# Reading a nanobody interface, one side chain at a time

The target's very first residue, a methionine, lies in the binding site, near a strand and the loop leading into it. The target is a dinitrogenase iron-molybdenum cofactor biosynthesis domain-containing protein from Actinomycetota, and the binder is a nanobody. Every structure and outcome here is computed, and none has been confirmed by experiment.

Target: MIVCVPVLPDGTVDPRWGRADRLAVADVEDGRVRSWEEHQVDWSVRHDEGSAARHHARVARFLLDHHVHDVVAHHVGEGMVRQLGIMKVVLHLGAEGDARAAVVRALASDTAPPGRPALLEGPADSDSTGVGPATPPTA

Starting binder: QVQLVESGGGLVQAGGSLRLSCAASGFPELWGIMAWYRQAPGKEREWVAAIYLQLGITKYADSVKGRFTISRDNAKNTVYLQMNSLKPEDTAVYYCYVKQVLQYWGQGTQVTVSA

Backbone model:
Amino acid sequence: MIVCVPVLPDGTVDPRWGRADRLAVADVEDGRVRSWEEHQVDWSVRHDEGSAARHHARVARFLLDHHVHDVVAHHVGEGMVRQLGIMKVVLHLGAEGDARAAVVRALASDTAPPGRPALLEGPADSDSTGVGPATPPTA
Amino acid sequence: QVQLVESGGGLVQAGGSLRLSCAASGFPELWGIMAWYRQAPGKEREWVAAIYLQLGITKYADSVKGRFTISRDNAKNTVYLQMNSLKPEDTAVYYCYVKQVLQYWGQGTQVTVSA
């Protein structure tokens, strides 16, 4: 499974996705990181060099070129949620701390109940873009 | 709009079999991760099985390996859980779960395995 996570120079999860400068692309299988490659993308600068659509295309090209199946991030903006959905990239939110550990934890959620429902943070006026319960059904 | 509906639950004797279905409606295309979770009375919800639809990869909890099989119908937005060699310990409400960019839960179906 090819996973992408934004990273800071100290190896922790970058809390931002669309403005990340460095991305790790990892092959993860059975809870183990089989490969870990980091790419300098400088999105903090390039994000502002054109339209939002141009930046979304830049992000999409990166994910396609690296065959990314899953994104692990702390949060993503509304436009990127839509873009990832078009690309059929699975999104794992709430990632923080050591990036390798965060990727393993995010994928291991297939073996434990999910945390809080995936929600957009920031100025999303778009609760209408997602459908589903805010919390898991009680049993 | 988007809805997951489980079916196929019921009462069965130990050693018997059941097939659960999860029908997904309101999805233009079913993609991402589909999973089954279960919750027994007084216990926390636990993961049972998952299928990574784009990759075709299946995974199982140790407690169900070799007894349960998760599958999909390519022509339908439906995922199945074939449960064989059922034990009383498998008694629970079974929930369908889909993770795409957002995550979705079904309402659950009761499975009861009598000794």
């Amino acid at each position: 499974m090819i996973v992408c996570v934004p990273v800071l120079p100290d190896g922790t999860v970058d809390p931002r996705w669309g403005r990340a400068d460095r991305l790790a692309v990892a092959d993860v299988e059975d809870g183990r990181v089989r490969s870990w490659e980091e790419h300098q993308v400088d999105w903090s600068v390039r994000h502002d060099e054109g339209s939002a659509a141009r930046h979304h295309a830049r992000v999409a090209r990166f994910l396609l070129d690296h065959h990314v199946h899953d994104v692990v991030a702390h949060h993503v903006g509304e436009g990127m949620v839509r873009q990832l959905g078009i690309m059929k990239v699975v999104l794992h939110l709430g990632a923080e701390g050591d990036a390798r550990a965060a990727v393993v934890r995010a994928l291991a959620s297939d073996t434990a109940p999910p945390g809080r429902p995936a929600l957009l943070e920031g100025p999303a006026d778009s609760d209408s873009t997602g459908v589903g319960p805010a919390t898991p059904p009680t049993a | 709009q988007v809805q997951l509906v489980e079916s196929g639950g019921g009462l069965v004797q130990a050693g018997g079999s059941l097939r659960l279905s999860c029908a997904a409606s309101g999805f233009p295309e079913l993609w991402g991760i589909m999973a089954w979770y279960r919750q027994a009375p007084g216990k926390e919800r636990e993961w049972v099985a998952a299928i990574y639809l784009q990759l075709g990869i299946t995974k199982y909890a140790d407690s169900v390996k070799g007894r349960f099989t998760i599958s999909r119908d390519n022509a339908k937005n439906t995922v199945y859980l074939q449960m064989n060699s059922l034990k009383p310990e498998d008694t629970a409400v079974y929930y369908c779960y889909v993770k795409q960019v957002l995550q979705y839960w079904g309402q659950g179906t009761q499975v009861t395995v009598s000794a």

Numbering runs sequentially along each chain, following no antibody scheme. Each mutant is made from, and compared with, the best design so far: the incumbent.

## The binding loops and their partners

Is it true that p.Gln54Asp, in CDR2, makes the binder hold the target more poorly? Prediction: yes, binding is weaker. Gln54 only grazes target Lys88. An aspartate might seem a natural partner for that lysine, yet the mutant has no reliable pose, and so faint a contact does not explain why.

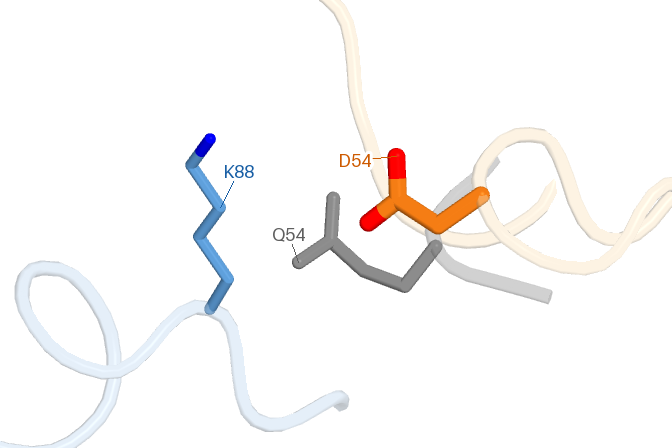
The p.Gln54Asp site with target Lys88; in close-ups the old side chain is gray, the new one orange and target residues blue. In every panel, a dashed line is a polar contact in that particular model; some don't hold up in repeat predictions, and the text doesn't count them.

Does p.Val101Thr, in CDR3, push affinity up or down? Prediction: up, and this mutant becomes the incumbent. Val101 rests against target Val81, Leu84 and Leu91; threonine keeps both leucines as the pose shifts. It has valine's branched shape with a hydroxyl replacing one methyl, perhaps suiting a partly exposed spot, though the contacts leave the gain unexplained.

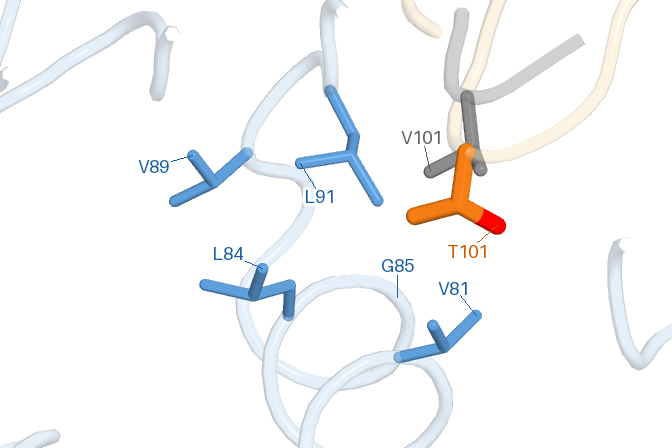
p.Val101Thr among target Val81, Leu84, Gly85, Val89 and Leu91.

Weaker or stronger: the binder with p.Gly32Thr, in CDR1? Prediction: much weaker. Gly32 just brushes target Val90, and with threonine no dependable pose emerges. The loop may need glycine's small size or backbone freedom.

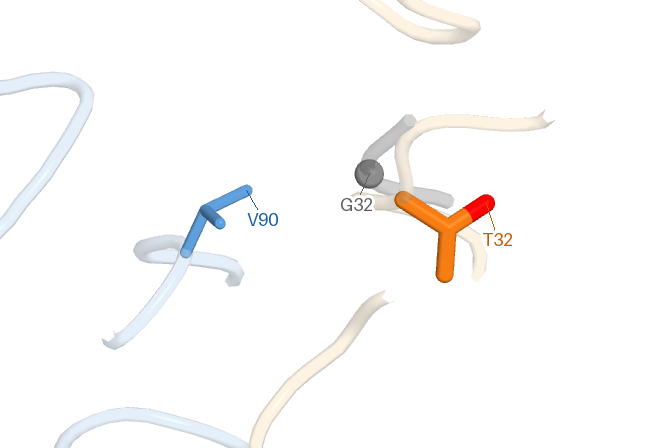
p.Gly32Thr laid onto the earlier design's pose, with target Val90.

Would p.Thr101Lys be worth keeping? Prediction: no, binding declines sharply. Thr101 nestles against target Leu84 and Leu91, whereas the lysine mutant cannot be placed with confidence. A long, charged side chain probably fits poorly among these hydrocarbon groups.

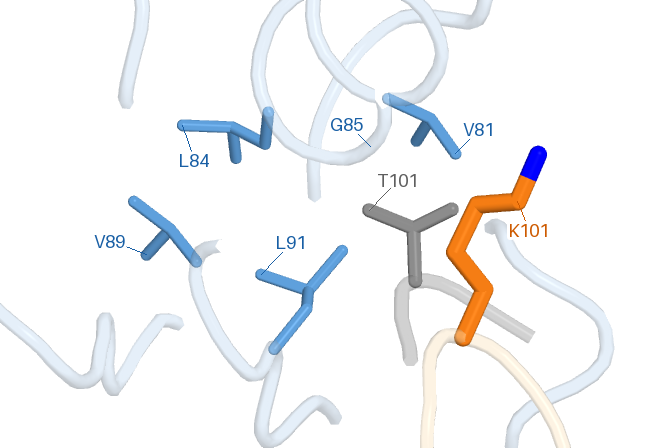
p.Thr101Lys with target Val81, Leu84, Gly85, Val89 and Leu91.

## CDR2 and the target's N-terminus

Is p.Tyr52Arg enhancing, neutral or detrimental? Prediction: enhancing, so it is carried forward. Tyr52 touches target Met1 and Thr111. Arginine keeps Met1 and forms a salt bridge with target Asp70, a plausible source of the gain. The pose also shifts: binder Trp105 picks up target Pro136 and Pro137, while binder Leu55 leaves target His69.

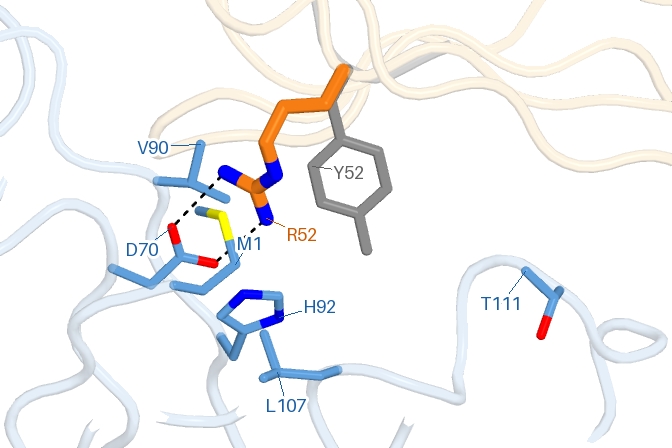
p.Tyr52Arg with target Met1, Asp70, Val90, His92, Leu107 and Thr111.

Might p.Arg52Pro make this a weaker binder? Prediction: yes, far weaker. Proline holds neither Met1 nor Asp70 and finds no lasting partner. In the shifted pose, binder Trp31 loses target Gly85 and Val89, and binder Ile33 loses target Asp110. New hydrogen bonds from binder Thr101 to the target backbone apparently cannot compensate.

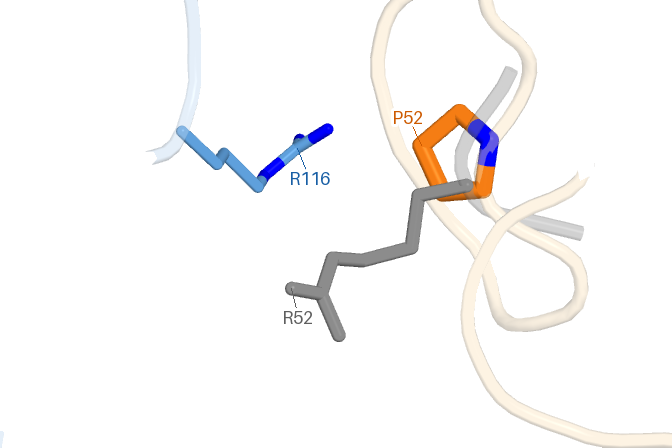
p.Arg52Pro, with the old binder laid onto the new pose and target Arg116 drawn.

## Along the target's Val90–His92 strand

Suppose a colleague claims that p.Thr101Ile binds more poorly than the incumbent: do you agree? Prediction: it does bind more poorly. Isoleucine adds target Val81 and Gly85 to the two leucines, but the pose moves. Binder Lys99 loses its hydrogen bond to target His92 and its salt bridge to Asp110, and binder Trp47 loses its hydrogen bond to the Asp110 backbone. Extra packing here seems to cost polar contacts elsewhere.

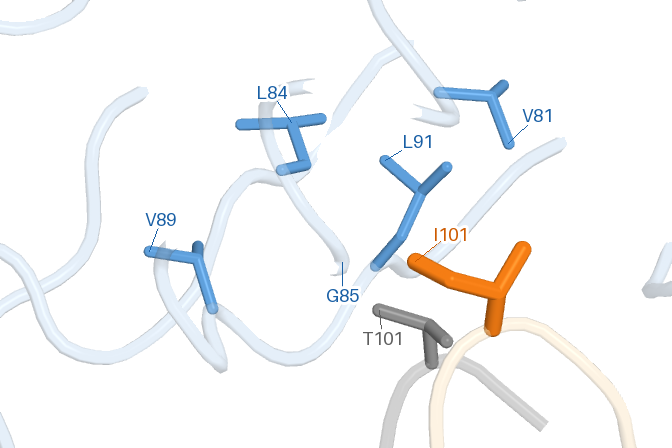
p.Thr101Ile beside target Val81, Leu84, Gly85, Val89 and Leu91.

Which way does p.Trp31Asp, in CDR1, move affinity? Prediction: steeply down. The tryptophan spreads across target Gly85, Lys88, Val89 and Val90, while aspartate yields no trustworthy pose. A small carboxylate presumably cannot replace that broad surface, even with a lysine nearby.

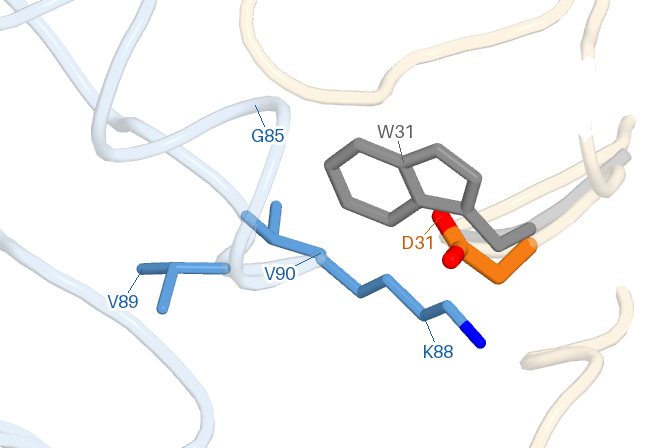
p.Trp31Asp with target Gly85, Lys88, Val89 and Val90.

Stronger or weaker with p.Lys99Trp, in CDR3? Prediction: weaker by a wide margin. Lys99 lies against target Val90 and His92, hydrogen-bonds to His92 and pairs with Asp110. Tryptophan keeps the packing, adds Leu91 and Pro114, and bonds to the Leu91 backbone. However, both of lysine's polar links disappear, as does binder Trp47's bond to Asp110, suggesting that charge matters more here than bulk.

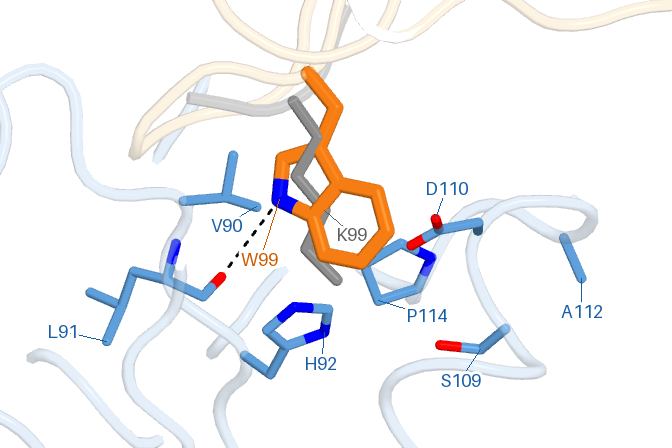
p.Lys99Trp with target Val90, Leu91, His92, Ser109, Asp110, Ala112 and Pro114.

## Around target Asp110 and Leu84

Is p.Tyr97Phe, in CDR3, worth adopting? Prediction: not especially; binding barely changes, and the incumbent stays. Tyr97 only skims target Asp110, and phenylalanine makes no consistent contact. The hydroxyl appears to contribute little.

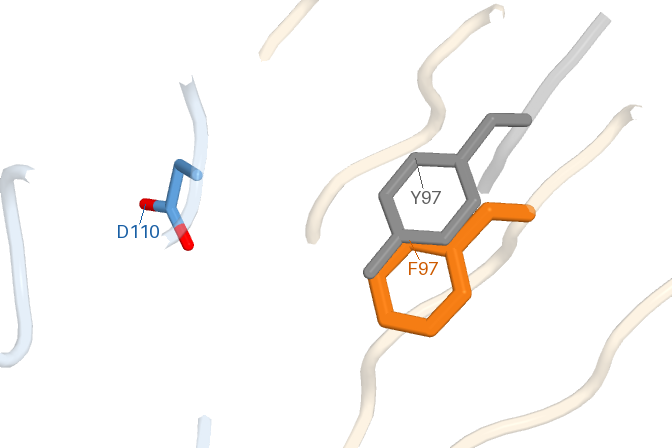
p.Tyr97Phe near target Asp110.

How would you classify p.Thr101Asp: enhancing, neutral or detrimental? Prediction: strongly detrimental. Aspartate gives up target Leu84 and Leu91 and scarcely reaches Val81 and Gly85. Binder Tyr37 gains packing on target Ala112 and Pro113, and binder Lys99 bonds to Ser109, to no avail. With lysine also faring badly, this patch seems to reject charge of either sign.

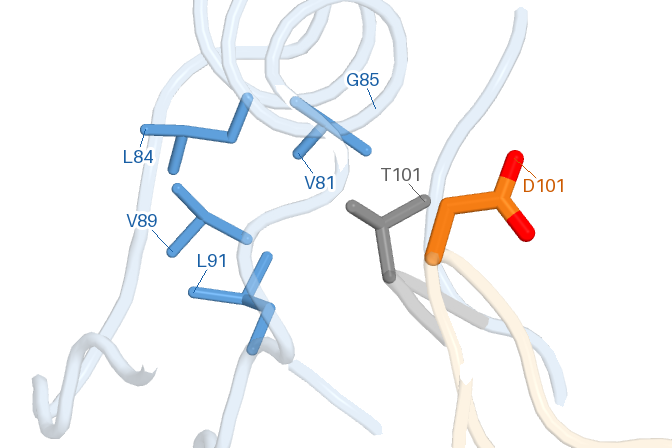
p.Thr101Asp with target Val81, Leu84, Gly85, Val89 and Leu91.

Could you tell me whether p.Ala35His, in CDR1, weakens binding? Prediction: not weaker, just about equivalent, and it is not adopted. Ala35 has no regular partner, whereas histidine leans on target Asp110 and hydrogen-bonds to its backbone. The cost of shedding water from these polar groups may offset the new bond.

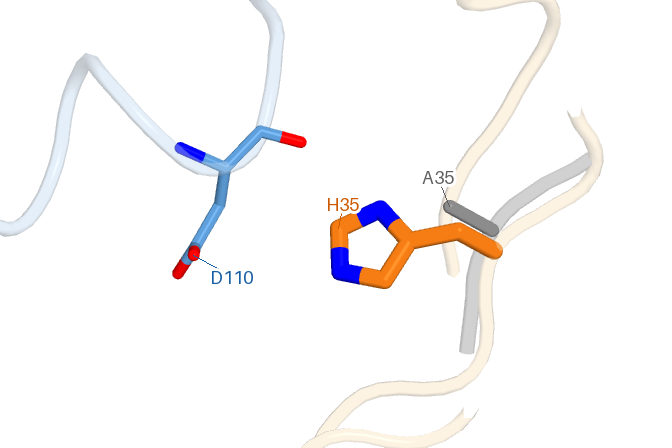
p.Ala35His beside target Asp110.

## CDR1 and neighbouring CDR2

Is it true that p.Glu29Asp binds less well than the incumbent? Prediction: no, binding is comparable, and Glu29 stays. Both acids form a salt bridge with target Lys88. Aspartate also packs against it, while binder Trp47 loses its bond to the Asp110 backbone. Either side-chain length seems to serve.

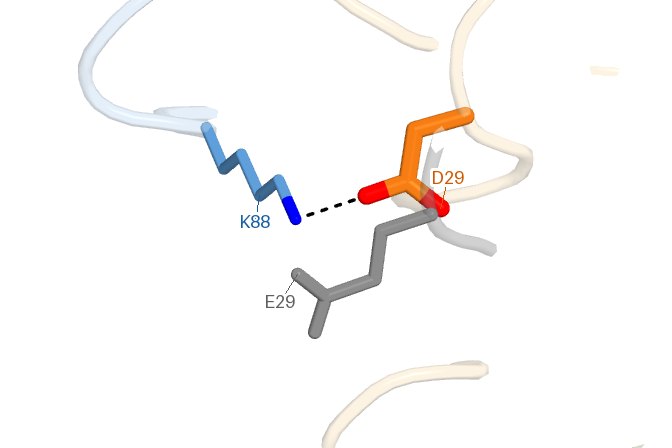
p.Glu29Asp with target Lys88.

Up or down for affinity with p.Gly32Trp? Prediction: a long way down. Glycine's light touch on target Val90 gives way to a complex with no credible pose. Threonine does likewise, so this position may have little tolerance for a side chain.

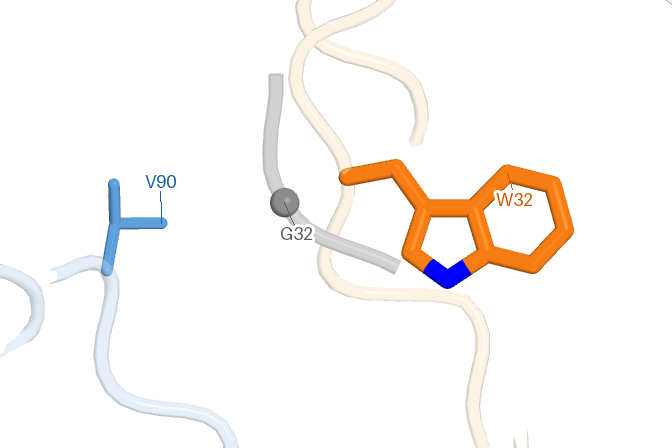
p.Gly32Trp next to target Val90.

Weaker or stronger: the binder with p.Ile33Gln? Prediction: stronger, and it takes over as incumbent. Both residues lie against target Asp110, but an amide is plausibly a better neighbour for a carboxylate than a hydrocarbon is, although no hydrogen bond appears. Binder Arg52 gains target Val90. Binder Trp47 loses its bond to Asp110, which therefore looks dispensable.

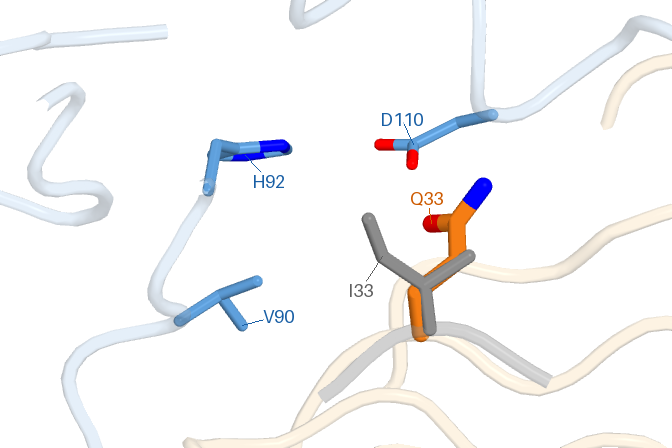
p.Ile33Gln with target Val90, His92 and Asp110.

If p.Arg52Ala were adopted, would it be worth keeping? Prediction: no, binding falls drastically. Arg52 spans target Met1 and Val90 and pairs with Asp70; with alanine, no convincing pose remains. Taken with tyrosine and proline, this suggests that the position needs reach, and benefits further from positive charge.

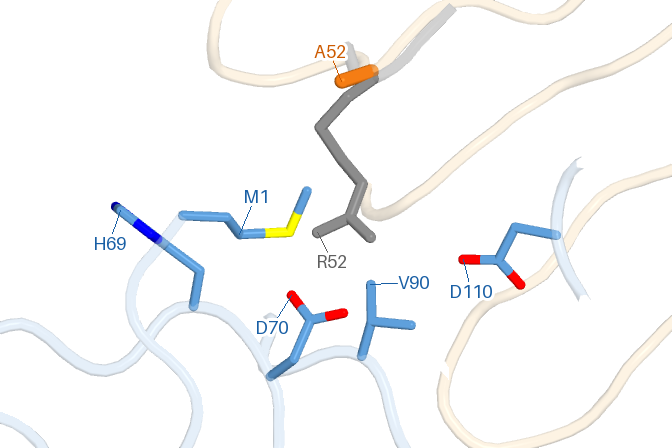
p.Arg52Ala laid onto the earlier design's pose, with target Met1, His69, Asp70, Val90 and Asp110.

## What this target wants

The best design overall is p.Ile33Gln/p.Tyr52Arg/p.Val101Thr. It has a confidently modelled interface and is predicted to bind far better than the starting nanobody.

Final binder: QVQLVESGGGLVQAGGSLRLSCAASGFPELWGQMAWYRQAPGKEREWVAAIRLQLGITKYADSVKGRFTISRDNAKNTVYLQMNSLKPEDTAVYYCYVKQTLQYWGQGTQVTVSA

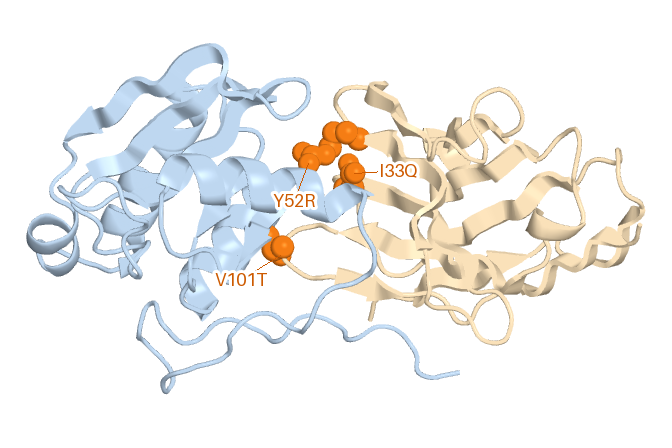
The whole final complex, target pale blue and binder pale orange, with side chains that differ from the start as orange spheres.

The predictions favor long, positive side chains at binder positions 52 and 99, meeting target Asp70 and Asp110, and accept either acid at 29, opposite Lys88. They favor the broad tryptophan at 31 over the target's Gly85–Val90 stretch, glycine at 32, and glutamine over isoleucine at 33. Against target Leu84 and Leu91, position 101 does best with small, uncharged threonine.

Other modelled contacts go untested by mutation: binder Gln100 pairs backbone to backbone with target Leu91, and framework residues Tyr37, Arg45, Trp47 and Trp105 meet the target's proline-rich tail.

The predictions argue against charge or extra bulk at 101, short side chains at 52, aspartate at 31 or 54, growth at 32, and trading Lys99 for tryptophan. Added contacts alone, as at 35, 99 and 101, do not ensure stronger predicted binding.